The starting design is an 89-residue helical minibinder set against an MBL fold metallo-hydrolase from Bacillales. All structures and binding outcomes here are computed predictions, not laboratory measurements.

Target: MPQLEFVQISRHIYKLTYKTVVGIPVKINTWYVLDGESVHIIDTGMKDYAHTQLNIAKSLGIPKSILLTHGHLDHINGAKYLRDNLNIPIYAHEVEAPFI

Starting design: LKEFKGEFKVLQKFLKLTDEKNPEDVESLVDLARSFIDSALKYLNNSKDKDSKDSKEIKKILKELKKELKKDPNYKTVKKIVKKLKKLQ

Computed backbone of the complex, before any changes:
Amino acid sequence: MPQLEFVQISRHIYKLTYKTVVGIPVKINTWYVLDGESVHIIDTGMKDYAHTQLNIAKSLGIPKSILLTHGHLDHINGAKYLRDNLNIPIYAHEVEAPFI
Amino acid sequence: LKEFKGEFKVLQKFLKLTDEKNPEDVESLVDLARSFIDSALKYLNNSKDKDSKDSKEIKKILKELKKELKKDPNYKTVKKIVKKLKKLQ
Repeated sequence: MPQLEFVQISRHIYKLTYKTVVGIPVKINTWYVLDGESVHIIDTGMKDYAHTQLNIAKSLGIPKSILLTHGHLDHINGAKYLRDNLNIPIYAHEVEAPFI
Repeated sequence: LKEFKGEFKVLQKFLKLTDEKNPEDVESLVDLARSFIDSALKYLNNSKDKDSKDSKEIKKILKELKKELKKDPNYKTVKKIVKKLKKLQ
């Protein structure tokens, strides 16, 4: 069964961790940066995880952008899901700041 | 449970956004509620006030809520849990 961990790590930043063991162990971290009422999503998981991310972001405020720090193919589908449901842009960032 | 005010606010809003007819929504809601209860128990077990009367009473309530959620992991159960948790805030 998947494990979720959702924590406020600072005044303006929440972290959602998703761990699953389906053949290969997977651990995915995503962050939610608050700027006033705006929410900026940092990284995405696969479709199932992205569904949870959708509700987390909307619970925190008004989603405005998605920033991808990794170019993993599986995460692109999650990013598309969020973009299509939230109608917000996706920005890709070079892997020079792995913990944005 | 003042240390979890932000996380609880998100849980309350997540409950409002959940489509109870959508199994994926409900599964995510149950997982979030479980995560909240587990985090609160861990905090209380590691706090300097862990043996206080208030801490023990809150832990007892959280353990009961965890059992309820394990027995019936559904939308109705999480809704009841959120109402009970609100009284602890």

The binder lays two helices across a target strand and the helix beside it. From helix 1, E7 meets the strand around target Q8, V10 rests on target F6 and L60, and K13, F14 and L17 line the target helix. From helix 2, D25 and S28 hydrogen-bond to target H51 and T52, L32 covers target F6 and I56, and D31 and S35 reach target L4.

## Mutant 1: G6V+L17F+D31M

Binder G6 grazes target Q8 and Y14, L17 leans on target K58, and D31 on target L4. Following these substitutions, the complex shows severely impaired predicted binding. No credible pose emerges. All three add bulk at the interface, so crowding is plausible, but their effects cannot be separated.

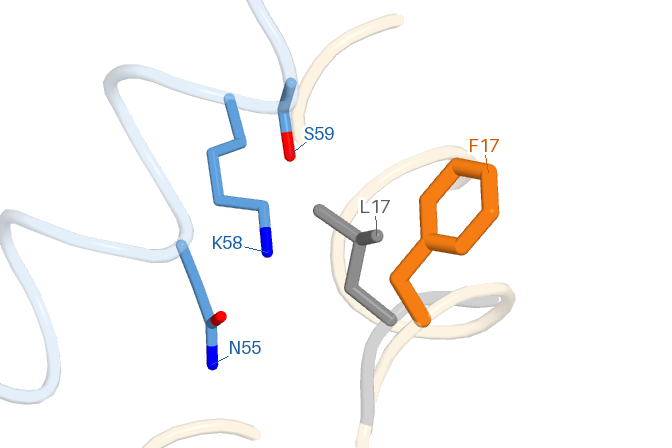
L17F laid onto the earlier pose near target N55, K58 and S59, with the old side chain gray, the new one orange and target residues blue. Dashes in these pictures mark polar contacts in a single prediction; some don't hold up in repeat predictions, and the text doesn't count them.

## Mutant 2: D38H

Binder D38, on helix 2, has no stable contact with the target. By the model's reckoning, D38H is a stronger binder than the starting design. H38 settles against target P2, as does binder R34. A flat imidazole probably suits the proline ring better than a carboxylate does. This becomes the working design.

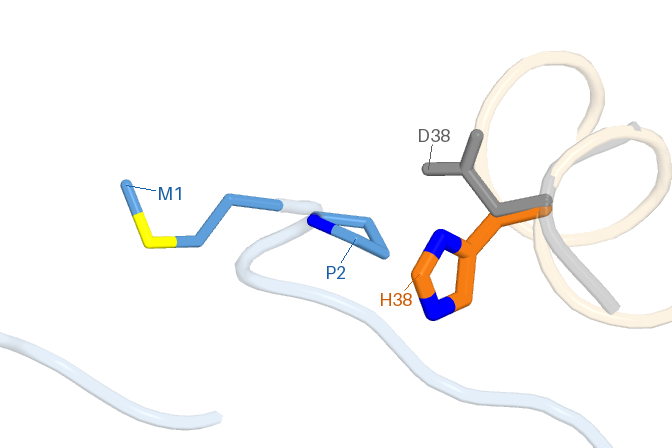
D38H beside target M1 and P2.

## Mutant 3: L17F+L32F

Binder L17 lies along target K58 and S59, while L32 covers target F6 and I56. The mutant's predicted affinity sinks far below that of the working design. Its placement is unresolved. Either ring could be too large for the space its leucine occupies.

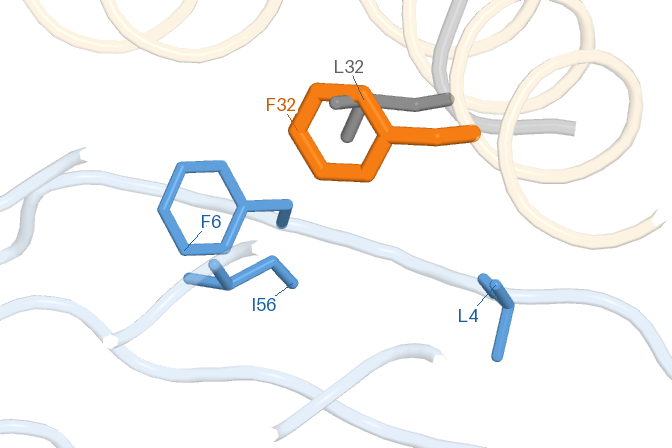
L32F with target L4, F6 and I56.

## Mutant 4: L32Y

Here only binder L32 changes, at its hydrophobic contact with target F6 and I56. Once L32Y is introduced, the design is predicted to become a much weaker binder. There is no reliable pose. With both aromatic replacements faring badly, I suspect this spot fits leucine's branched shape better than a rigid ring.

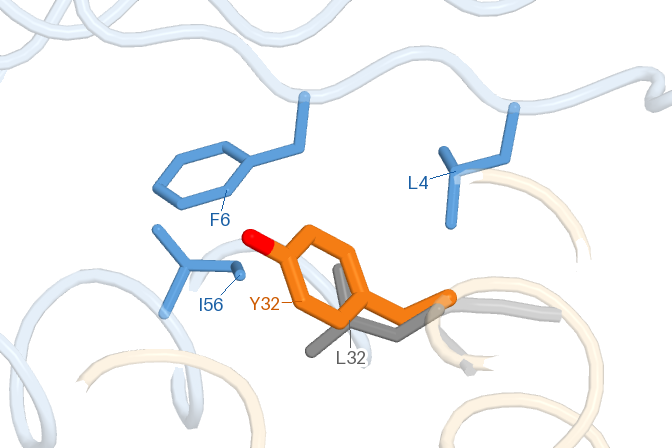
L32Y laid onto the earlier pose near target L4, F6 and I56.

## Mutant 5: E7M+L17S

Binder E7 lies against target F6, V7 and Q8 and hydrogen-bonds to the Q8 backbone; L17 touches target K58 and S59. Following this pair, the complex shows impaired binding in the model. M7 contacts target F6, V7 and Y14 but loses the hydrogen bond, and S17 makes no lasting contact. Binder S35 gains target E5, while F14, L32 and R34 each lose a partner. Both the missing bond and the shorter side chain could contribute.

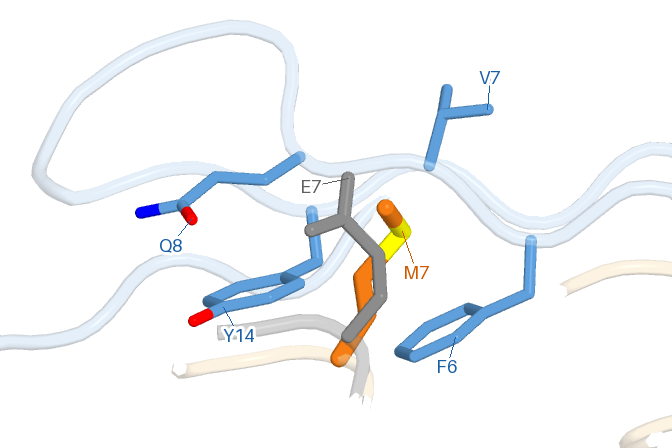
E7M with target F6, V7, Q8 and Y14.

## Mutant 6: D31T

Binder D31 rests against target L4. By the model's reckoning, D31T is a far weaker binder than the working design. No convincing pose remains. Threonine removes a charge and is β-branched, which can be awkward in a helix, but the contact with L4 does not explain so large an effect.

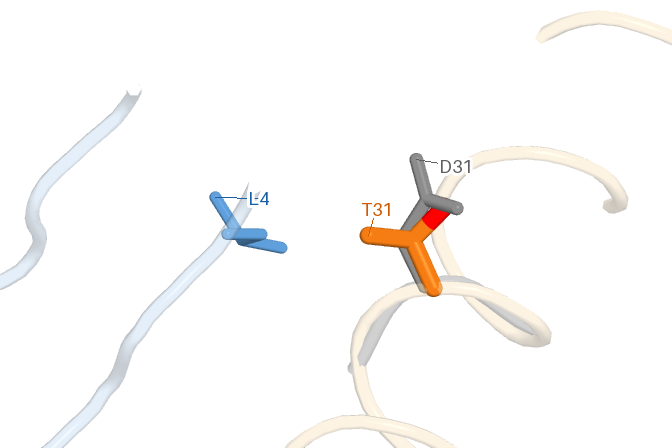
D31T laid onto the earlier pose beside target L4.

## Mutant 7: F14N

Binder F14 spreads over target T52, N55 and I56, with a backbone hydrogen bond to target S59. The F14N mutant's predicted affinity rises above that of the working design. N14 sits against target N55 and hydrogen-bonds to its backbone and to S59. Binder D25 also gains a bond to N55, and S35 meets target E5, although S35 loses its bond to target L4 and R34 leaves target P2. This polar face of the target helix seems to prefer an amide to a ring. F14N is carried forward.

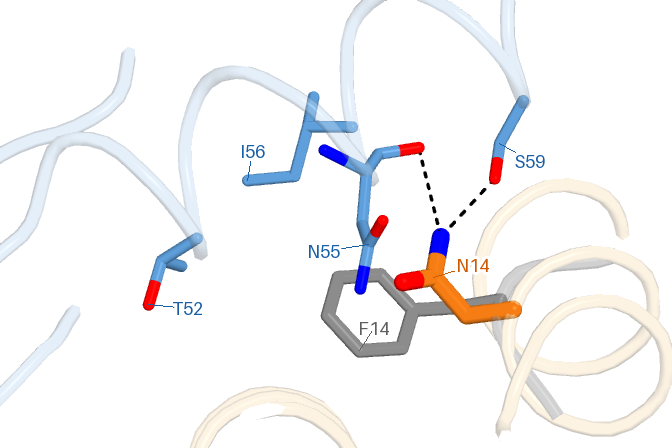
F14N with target T52, N55, I56 and S59.

## Mutant 8: E27K+S39N

Binder E27 has no persistent partner, and S39 only brushes target E5 and V7. Once both substitutions are introduced, the design is predicted to become a tighter binder. K27 lies against target Y49, and N39 hydrogen-bonds to the backbone of target F6, while binder E7 loses its contact with F6. Asparagine's extra reach plausibly lets it satisfy the strand edge, though lysine may share the credit. Both are kept.

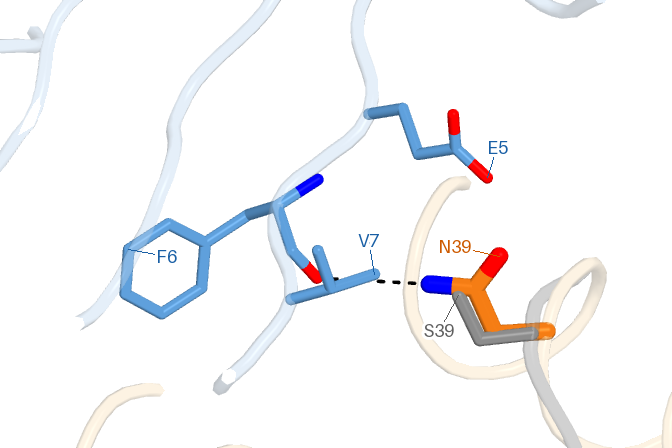
S39N with target E5, F6 and V7.

## Mutant 9: V10Y

Binder V10 sits on the hydrophobic patch formed by target F6 and L60. Following V10Y, the complex shows drastically impaired predicted binding. The model cannot place the binder with confidence. One possibility is that the tyrosine hydroxyl ends up among nonpolar groups, without room or a hydrogen-bonding partner.

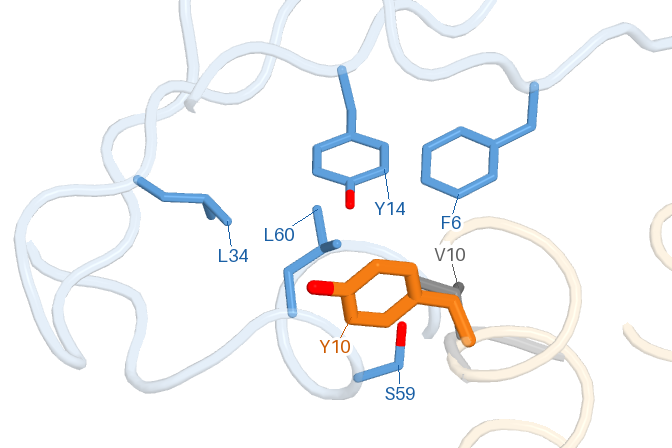
V10Y with target F6, Y14, L34, S59 and L60.

## Mutant 10: K13E+N14A

Binder K13 leans on target S59, to which N14 makes a backbone hydrogen bond. By the model's reckoning, this mutant is a weaker binder than the working design. It adopts a different pose, with E13 against target F99 and A14 just brushing target I13. Reversing one charge while removing the neighboring amide probably loosens the hold on the target helix, but neither change is isolated.

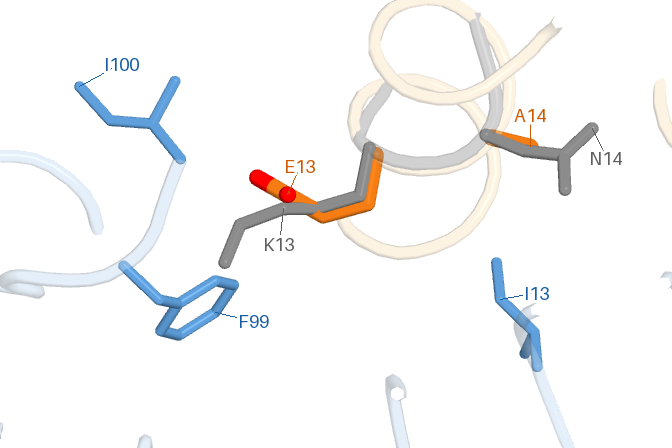
K13E+N14A near target I13, F99 and I100, with the old binder laid onto the new pose.

## Mutant 11: V10F+K13R+L44K

Binder V10 touches target F6 and L60, K13 touches target S59, and L44 has no regular target contact. The mutant's predicted affinity climbs above that of the working design. F10 retains both of valine's partners and adds target I56 and S59; R13 stays on S59, and K44 remains off the interface. Binder L32 gains target T52, while N14 loses its backbone bond to S59, S28 its bond to T52, and L17 its contact with target K58.

Fuller coverage of the hydrophobic patch by F10 is an attractive explanation, though it is not tested alone. It would also point to the hydroxyl, rather than the ring, as tyrosine's problem. All three substitutions join the working design.

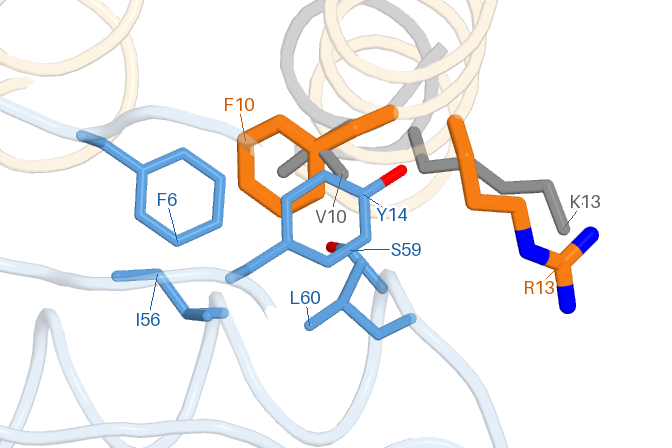
V10F+K13R with target F6, Y14, I56, S59 and L60.

## Mutant 12: D25E

Binder D25 hydrogen-bonds to target H51 and N55. Once D25E is introduced, the design is expected to become a far weaker binder. No dependable pose is found. The charge is unchanged, so the likely issue is geometry: an extra methylene could carry the carboxylate past its partners.

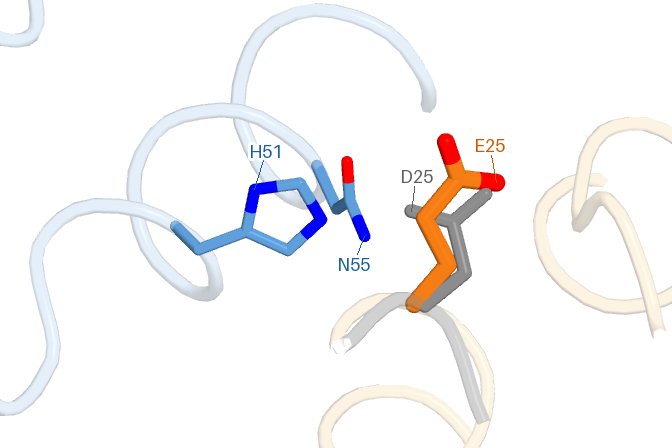
D25E laid onto the earlier pose near target H51 and N55.

## Mutant 13: E24Q+D31F+N39H

Binder E24 rests on target H51, D31 skims target L4 and Y49, and N39 bonds to the target F6 backbone. Following these substitutions, predicted binding is heavily impaired. The pose is left undetermined. Losing two acidic groups, adding a bulky ring or disturbing the strand bond could each be responsible.

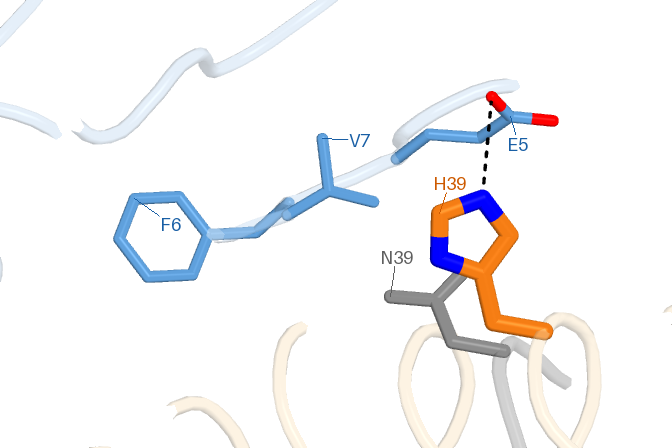
N39H with target E5, F6 and V7.

## Mutant 14: K50R+K87P

Binder K50 is in a loop and K87 in helix 4, neither in sustained contact with the target. By the model's reckoning, this mutant is a much weaker binder than the working design. It has no trustworthy pose, which the contacts do not explain. Proline might disturb the end of helix 4, but that is conjecture.

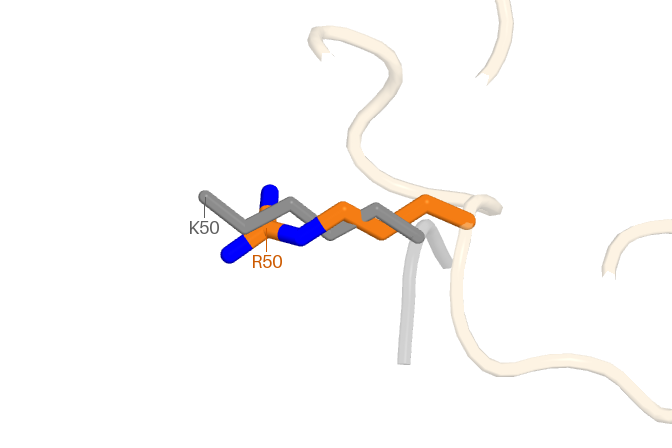
K50R laid onto the earlier pose, with no target residue close enough to draw.

## Mutant 15: R13M

Binder R13 lies against target S59. The R13M mutant's computed affinity falls well below that of the working design. No clear binding mode survives. Lysine and arginine both appear in favored designs, whereas methionine and glutamate do not, suggesting that positive charge matters, although no salt bridge is evident.

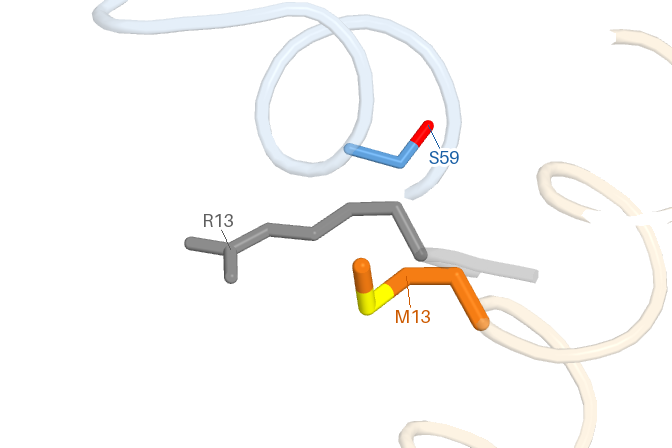
R13M beside target S59.

## Mutant 16: A40V

Binder A40, on helix 2, makes no consistent target contact. Once A40V is introduced, the design is predicted to bind neither appreciably tighter nor weaker. V40 also stays clear of the target, which probably explains the indifference. The working design retains alanine.

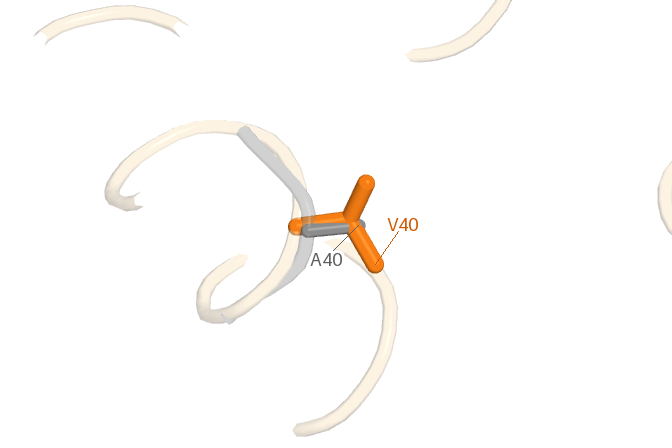
A40V, with no target residue close enough to draw.

## Mutant 17: E7R

Binder E7 contacts target V7 and Q8 and hydrogen-bonds to the Q8 backbone. Following E7R, the complex shows greatly impaired binding in the model. The pose shifts, R7 merely grazes Q8, and binder L32 loses target T52. A carboxylate can accept a hydrogen bond from a backbone NH, which arginine cannot and methionine does poorly, so that bond may anchor helix 1.

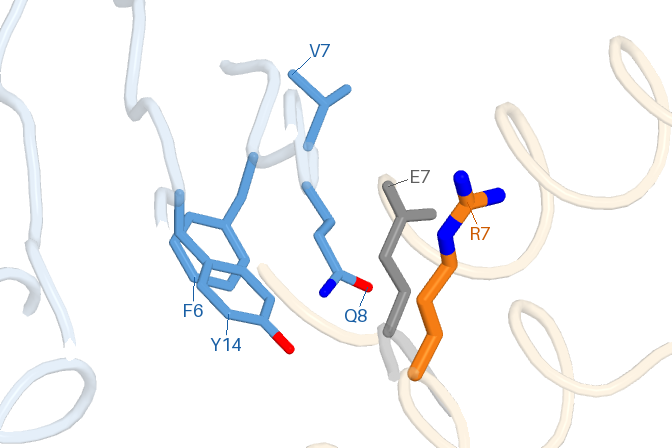
E7R with target F6, V7, Q8 and Y14.

## What the target wants

The best design is mutant 11, which carries V10F+K13R+N14 in helix 1 (the last from F14N) and E27K+D38H+S39N+L44K in helix 2. It has a confidently modelled interface and is predicted to bind far better than the start.

Final design: LKEFKGEFKFLQRNLKLTDEKNPEDVKSLVDLARSFIHNALKYKNNSKDKDSKDSKEIKKILKELKKELKKDPNYKTVKKIVKKLKKLQ

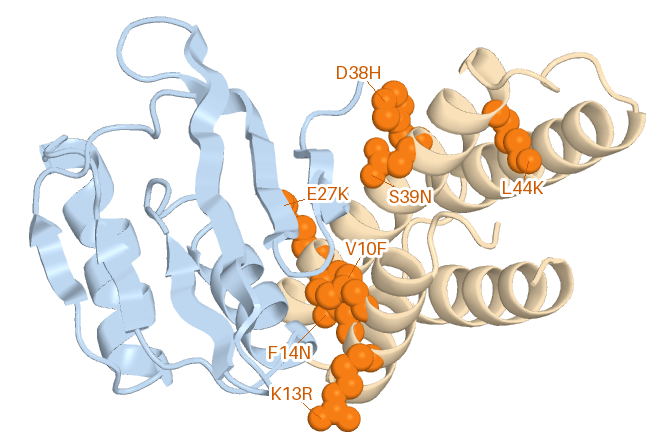
The final complex, with the target pale blue, the binder pale orange and side chains that differ from the start as orange spheres.

The predictions favor a closely fitted hydrophobic center, with binder F10 and L32 covering target F6 and I56, and F10 extending to L60. Along the target strand, they favor polar groups that bond to its backbone: binder E7 to Q8, and S35 and N39 to F6. Against the target helix, they favor short polar side chains, with binder D25 bonding to H51 and N55 and N14 to S59, alongside a basic residue at 13 and leucine at 17. Binder H38 adds a contact with target P2.

The clearest things to avoid, on these predictions, are tyrosine at binder position 10 or 32, arginine at 7, methionine at 13, threonine at 31 and even the modest lengthening of D25 to glutamate. Aspartate at 31 is worth retaining despite its slight contact, since every mutant that replaces it is predicted to bind far worse.